Reading side-chain edits in a nanobody against a dioxygenase ferredoxin

A tryptophan on a loop is the landmark of this site on the target, the ferredoxin subunit of 3-phenylpropionate/trans-cinnamate dioxygenase. Its broad ring shares the surface with several acidic side chains and a few small hydrophobic ones. All structures here are computed, and each outcome reflects a predicted interface score, with no affinity measured.

The target sequence is: MTAEDHPTEAPTDDEDNSGWVRIDEARTLDDESAIHLDIGRHEICLIRSLGRIHAIRDECTHGQVLLSEGDVESGYVECWLHGSRFDLDTGVPTGPPATEPVAVYPVRMTDDEIEVRLPTSDD

The binder is a nanobody, numbered sequentially along its chain, and it starts as: QLQLVESGGGLVQAGGSMRLSCAASGSIIGYAMGWHRQAPGKQRELVAAIGSRSIYYDDSVKGRFTISRDNTKNTVYLQMNSLKVEDTAVYYCARIVHRFGELRLYWGQGTQVTVSS

In silico complex, binder last:
């Protein structure tokens, strides 16, 4: 059995739910905190805030530092480099210095499993 | 009270190298650290910063400068290679303290770097 905690899976057929990846790390993530995950070629910031799991691209759009190193509070994450703040539902920055949103990935929860949908062929 | 003391500055010929050091009076573990510079008549600008994993470089210094940290010595370094006259500035070490809603920089007193042609 190869590493199972963040498998990279290509779409297997015509189902539009293809690209869902199980994220075991979400089970132990504390509220108002974030972790970095490398899943295939994707760098993911996995965040719990207000009891909900969010997955966003782990790169501040203003500076090339990891958002997972920043601070999480009440539905936002804030970059440590210049203080850019991003809404976790939309990825939209709340103001300067960042002007571009970060990618937000769908999250679903079934039973004890949390999954994130990642793009499968954007290279 | 935190003190940051920069050293290693001076005069160097273009194309040369220089290593700056920043000694902190207390632990730097858990803090991002940065180097900024201010040329005469210019705004102070971020040159490089180092977090727990992430490293940032301004485009003007990428490939020439390397930031590093030694947490056991509470010291941050800036290795500067292929120096150019436009790198002439006072270089400041900073501790970056970030909490949600607050980003503060605590500065050293600076060290002069002068690159002669």
């Amino acid at each position: 059995m190869t590493a199972e905690d963040h498998p990279t899976e290509a779409p297997t057929d015509d189902e539009d739910n293809s690209g869902w990846v199980r994220i075991d790390e979400a089970r132990t993530l504390d509220d108002e905190s974030a972790i970095h995950l490398d899943i295939g070629r994707h760098e993911i910031c996995l965040i719990r805030s207000l009891g909900r799991i969010h997955a966003i691209r782990d790169e501040c759009t203003h500076g090339q530092v990891l958002l997972s190193e920043g601070d999480v509070e009440s539905g936002y994450v804030e970059c440590w480099l210049h203080g850019s703040r991003f809404d976790l539902d939309t990825g939209v920055p709340t103001g300067p210095p960042a002007t571009e949103p970060v990618a937000v990935y769908p999250v679903r929860m079934t039973d004890d499993e949390i999954e994130v949908r990642l793009p499968t062929s954007d290279d | 009270q935190l003190q940051l003391v920069e050293s290693g500055g001076g005069l160097v010929q273009a194309g040369g190298s220089m290593r700056l050091s920043c000694a902190a009076s207390g632990s730097i573990i858990g803090y991002a650290m940065g180097w900024h510079r201010q040329a005469p008549g210019k705004q102070r600008e971020l040159v490089a910063a180092i977090g727990s994993r992430s490293i940032y470089y301004d485009d003007s210094v990428k490939g020439r400068f390397t930031i590093s940290r030694d947490n056991t010595k509470n010291t941050v370094y800036l290795q500067m290679n292929s120096l150019k006259v436009e790198d002439t500035a006072v270089y400041y070490c900073a501790r970056i303290v970030h909490r949600f809603g607050e980003l503060r920089l605590y500065w050293g007193q600076g060290t002069q770097v002068t690159v002669s042609s």

In the starting model, binder residues A32, A49, I96 and H98 surround that tryptophan, W80. In CDR2, S52, R53 and S54 all hydrogen bond to the target's E69, while Y56 rests on its L81. In CDR3, F100 lies across the target's strands, and the G101 backbone bonds to its E78. Each step edits the best design so far, called the parent, and is judged against it.

Step 1, S52F/S54G in CDR2, is predicted to be very damaging. Both serines hydrogen bond to the target's E69 in the parent, and neither replacement has a hydroxyl to offer. The variant has no reliable pose, so lost bonds and crowding by the phenylalanine remain possible explanations only.

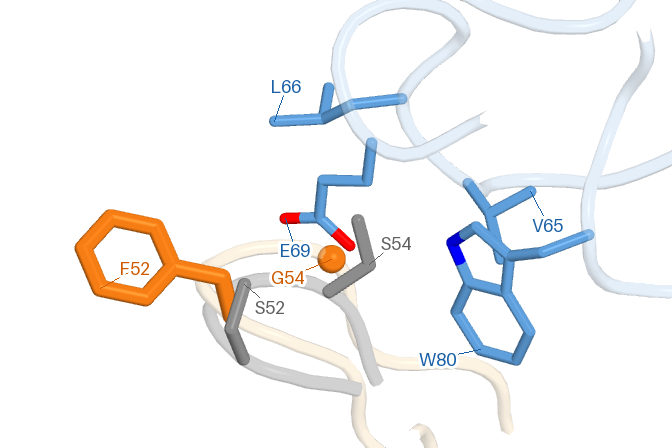
S52F/S54G beside target V65, L66, E69 and W80, with old side chains gray, new ones orange and target residues blue. Each close-up shows one of several predicted models, with close polar atoms joined by dashes; some don't hold up in repeat predictions, and the text doesn't count them.

Step 2 tries R53K/S54Y, which ranks far worse. Lysine keeps the charge of R53, which lies against the target's H36 and L66. Tyrosine is the more drastic change, putting a ring where serine fits among target V65, L66 and E69. It may not fit, though the complex is too uncertain to show this.

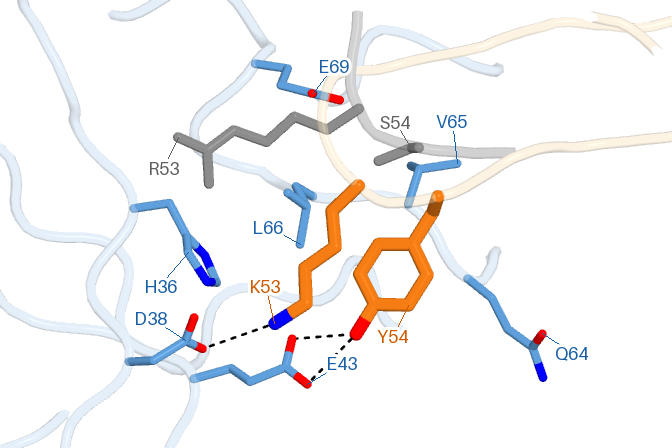
R53K/S54Y with target residues including H36, V65, L66 and E69.

In step 3, S52N/L103D is predicted to be tolerated, with no real gain, so the parent stays. N52 rests against the target's E69 and bonds to it through its backbone. In CDR3, a leucine that only grazed the target becomes an aspartate near the like charge of target E78, and the binder's G101 loses its bond to that glutamate. New packing by binder H98 and F100 may offset these costs.

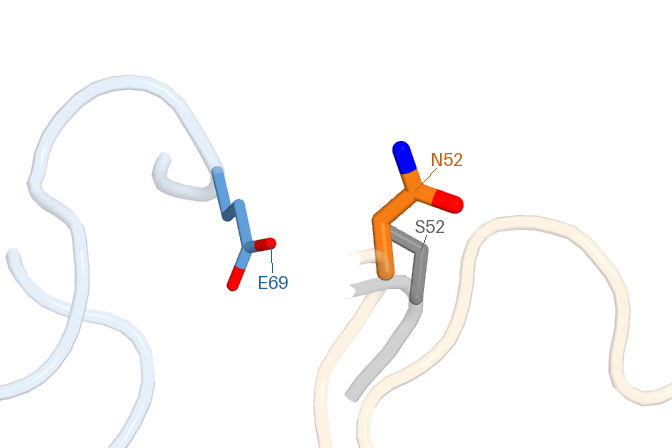
The S52N edit next to target E69.

With R53W/S54H in step 4, the predicted effect is strongly negative. Two rings replace a flexible, positive arginine and a small serine, and the model cannot place the binder with confidence. Their bulk could keep the CDR2 backbone from approaching the target's E69.

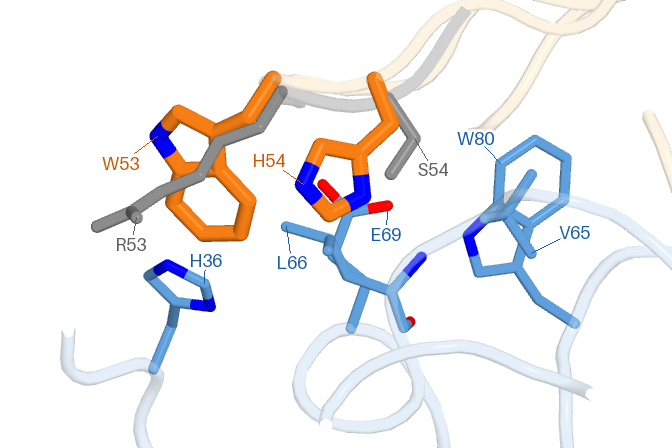
R53W/S54H laid onto the parent's pose, with target H36, V65, L66, E69 and W80.

Step 5 brings S52Y/S54Q, far inferior by the score. Both new side chains can form hydrogen bonds, yet no dependable pose emerges. Polarity alone seems insufficient here, perhaps because longer side chains overshoot the partners that the serines reach on target E69 and L66.

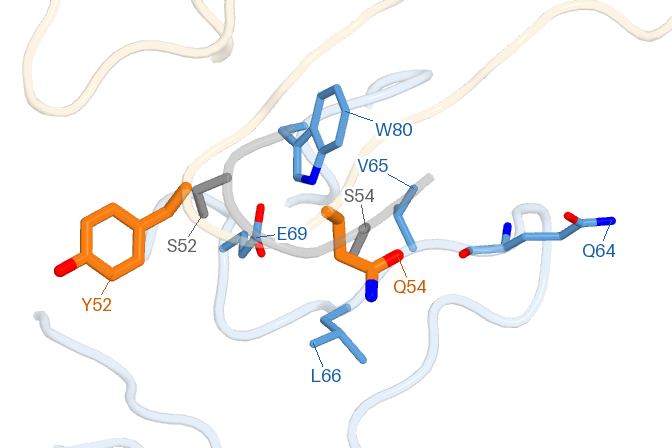
S52Y/S54Q near target Q64, V65, L66, E69 and W80.

Step 6, G51N in CDR2, is predicted to bind more tightly. Glycine, having no side chain, hardly reaches the target's W80, whereas asparagine lies against both W80 and E69. A compact polar group plausibly suits a gap bordered by a ring and a carboxylate. G51N is carried forward, and in this new parent the S52 backbone also bonds to target E69, and H98 bonds to target E78.

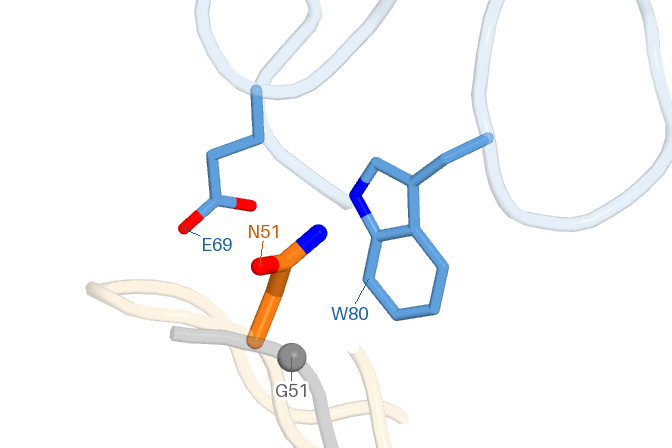
G51N with target E69 and W80.

Step 7 pairs S54R/F100R and ranks much worse. Arginines might seem natural partners for an acidic site, but the variant has no convincing pose. It gives up the S54 hydroxyl and the F100 ring, which covers target D71, E73, Y76, E78 and R85. Added charge apparently cannot make up for the lost fit.

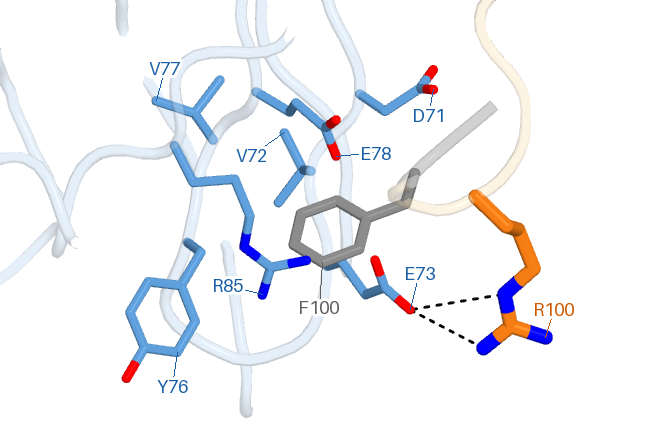
F100R among target residues including D71, E73, Y76, E78 and R85.

For G101D in CDR3, step 8, the predicted effect is negative. The glycine's backbone bond to the target's E78 disappears, the aspartate finds no lasting contact, and binder H98 also loses its bond to E78. Repulsion from this acidic patch or the loss of glycine's flexibility could be responsible.

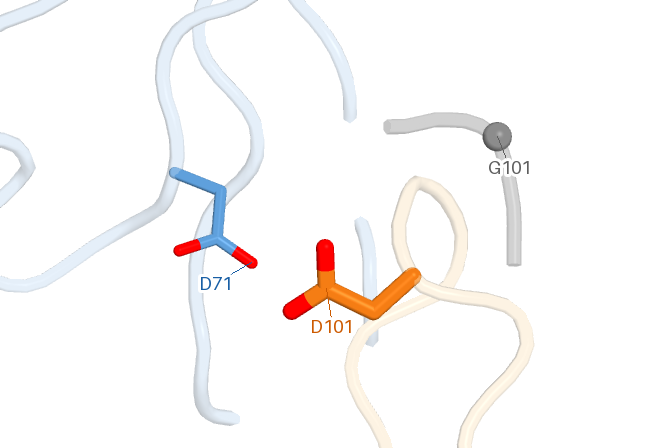
G101D and target D71, with the parent laid onto the variant's pose.

Step 9, A49L/N51R, is predicted to be severely damaging. Both original CDR2 residues touch the target's W80, and both replacements are larger. Overfilling the space around the ring is a reasonable inference, although there is no trustworthy pose to check it against.

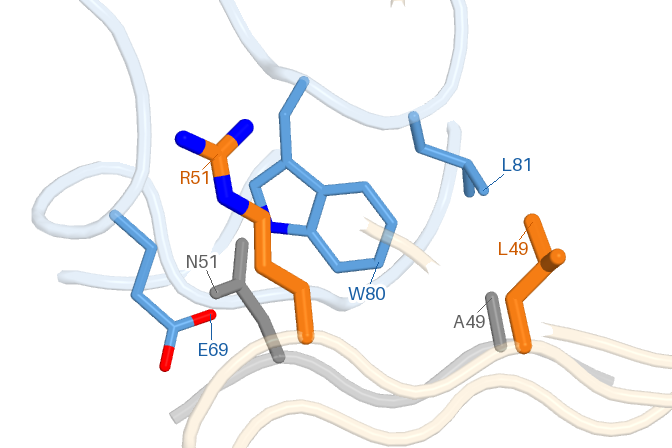
A49L/N51R beside target E69, W80 and L81.

In step 10, N51L/S54Y is predicted to bind far more weakly. Leucine removes the polar amide beside the target's E69, and tyrosine again replaces the small serine. The binder's placement becomes uncertain, as in step 2. That makes the shared S54Y a suspect without clearing N51L.

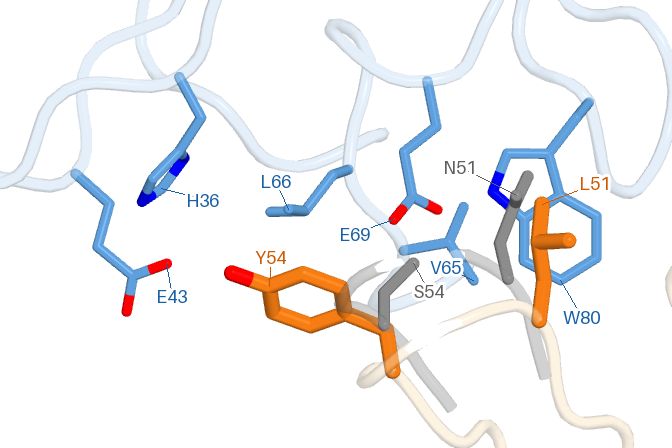
N51L/S54Y with target residues including V65, L66, E69 and W80.

Step 11 makes the single edit N51M, which ranks worse. Methionine still touches target E69 and W80, but CDR3 contacts shift. Binder I96 leaves W80, and H98 trades its packing on D71 and bond to E78 for contacts with target L81, H82 and G83. The longer side chain may disturb how the loops share the tryptophan.

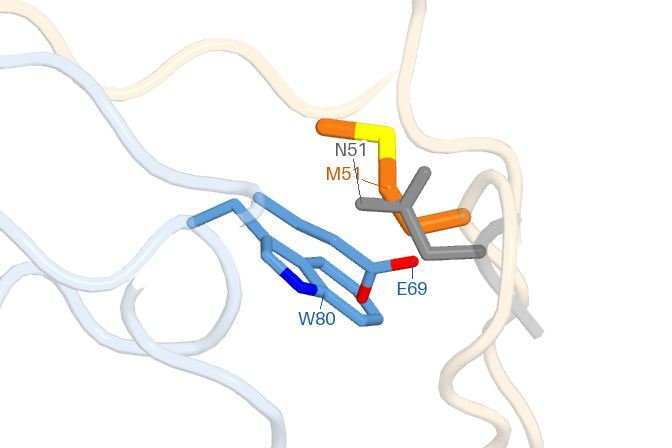
N51M with target E69 and W80.

R53K, alone in step 12, is predicted to be neutral and is not kept. Lysine preserves the packing on target L66 and the backbone bond to E69, while losing the contact with H36. That contact therefore looks dispensable, and the backbone bond does not require arginine.

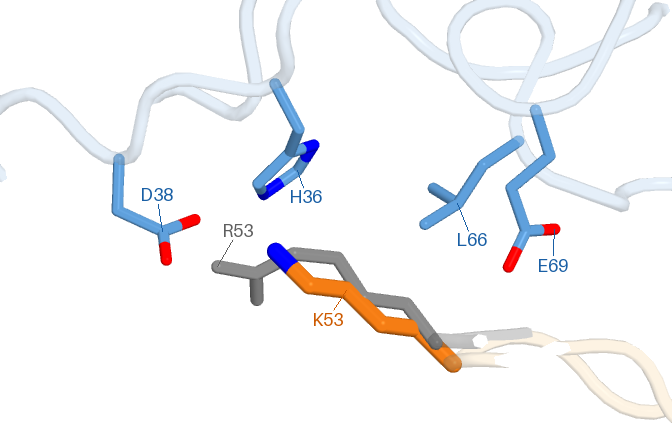
R53K near target H36, D38, L66 and E69.

Step 13 combines N51T/S52N and is markedly inferior by the score. T51 keeps the packing on target E69 and W80 and even adds a hydrogen bond to E69. However, N52 loses the serine's bonds to that glutamate, and binder I96 comes away from W80. S52N was tolerated in step 3, next to glycine, so its effect may depend on its neighbor, or the threonine may carry the cost.

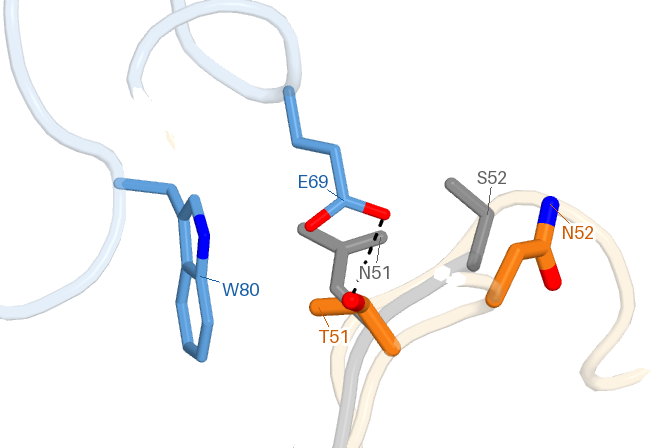
N51T/S52N beside target E69 and W80.

Step 14, S54T, has a large negative predicted effect. Threonine still bonds to the target's E69, but loses the serine's bond to the L66 backbone and its packing on V65, leaning on L66 and E69 instead. Nearby, binder S52 loses its backbone bond to E69 and R53 leaves target H36. A new contact between binder L46 and target L81 does not compensate. One added methyl group seems enough to unsettle this turn.

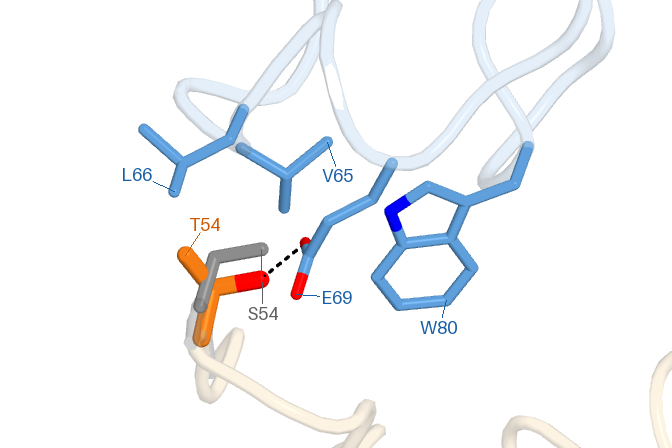
S54T with target V65, L66, E69 and W80.

In step 15, S52F/I96L ranks far worse. The pair puts a ring where serine bonds to the target's E69 and reshapes a CDR3 side chain that touches W80. No credible pose results. Every variant with an aromatic residue at position 52 has fared this way, which suggests limited room, though each carried a second edit.

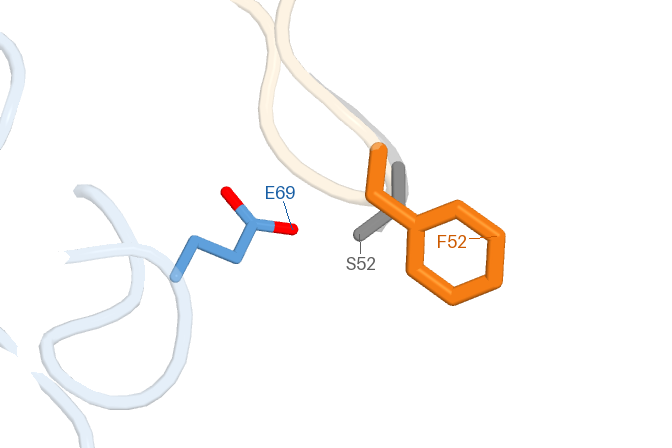
The S52F edit next to target E69.

Step 16, S52A/E102D, is predicted to be advantageous. Alanine gives up the hydroxyl bond to the target's E69 but keeps the backbone bond, so small size may matter more here than polarity. In CDR3, D102 only brushes target E78, as the glutamate did, while framework residue L46 gains contact with target L81. These contacts do not clearly explain the gain or assign it to either edit. Both pass into the parent.

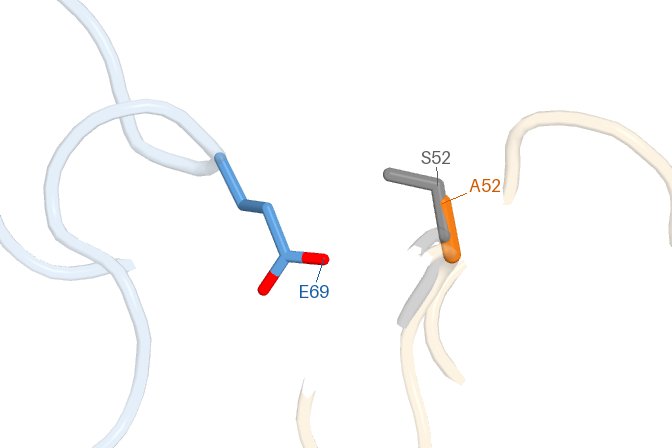
The S52A edit next to target E69.

With A49F/H98D in step 17, predicted binding is much weaker. A large ring replaces the alanine against the target's W80, and an acid replaces the histidine that touches target D71, E78 and W80. Crowding and charge repulsion are both plausible, but the model settles on no reliable arrangement.

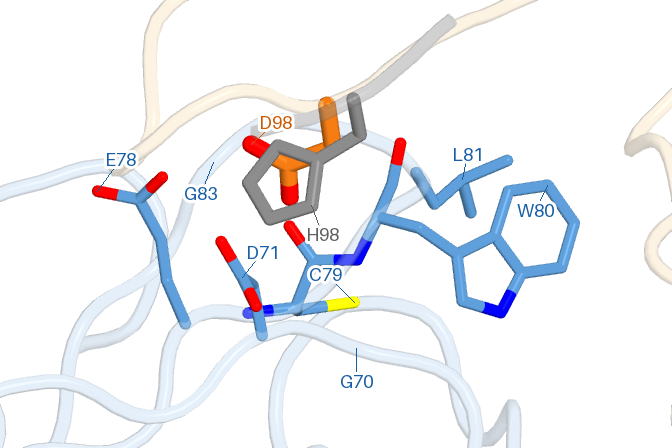
H98D laid onto the parent's pose, with target residues including D71, E78 and W80.

Step 18, Y31L/R53K, is superior by the score, and both edits are kept. Position 31 in CDR1 makes no consistent target contact with either side chain. K53 holds on to target L66 and E69 and lets go of H36. Binder H98 switches its hydrogen bond from target E78 to D71, and F100 loses a backbone bond to D71. R53K was neutral in an earlier parent, which hints at a role for Y31L or the combination, but the contacts leave the gain unexplained.

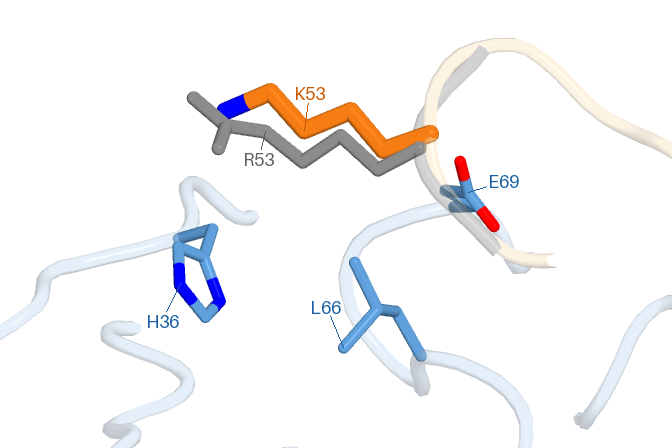
R53K with target H36, L66 and E69.

The best design overall carries Y31L/G51N/S52A/R53K/E102D. It ranks far better than the start, and its interface is predicted with confidence.

Its sequence is: QLQLVESGGGLVQAGGSMRLSCAASGSIIGLAMGWHRQAPGKQRELVAAINAKSIYYDDSVKGRFTISRDNTKNTVYLQMNSLKVEDTAVYYCARIVHRFGDLRLYWGQGTQVTVSS

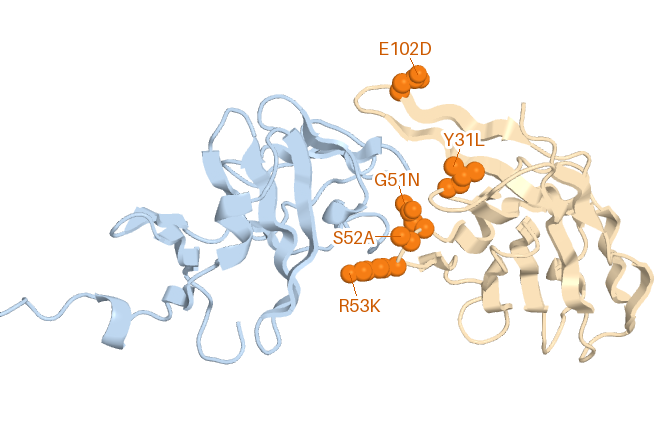
The whole final complex, with the target pale blue, the binder pale orange and side chains that differ from the start as orange spheres.

For this target, the predictions favor a compact CDR2 that presents its backbone to E69. Binder position 54 is best left as serine, which also bonds to the target's L66 backbone. Every variant that changes it ranks far worse, including threonine on its own. Position 52 suits a small residue, alanine or serine, and position 53 accepts lysine or arginine lying along target L66. At position 51, asparagine touches both E69 and W80 and outranks glycine and methionine.

Around the target's W80, the favored design keeps small A32 and A49 together with I96 and H98, while its L46 and Y56 cover target L81. Over the strands it keeps H98 as a partner for the acidic side chains, aromatic F100 as a broad packing surface, and G101 for its backbone bond to E78. Of these positions only 101 is edited alone, so the case for the others rests on modelled contacts and, for some, paired edits.

The predictions disfavor bulky residues at binder positions 49, 52 and 54 and aspartate at 101, and probably at 98. They also give no support to trading well-fitted side chains for arginines simply because the target is acidic.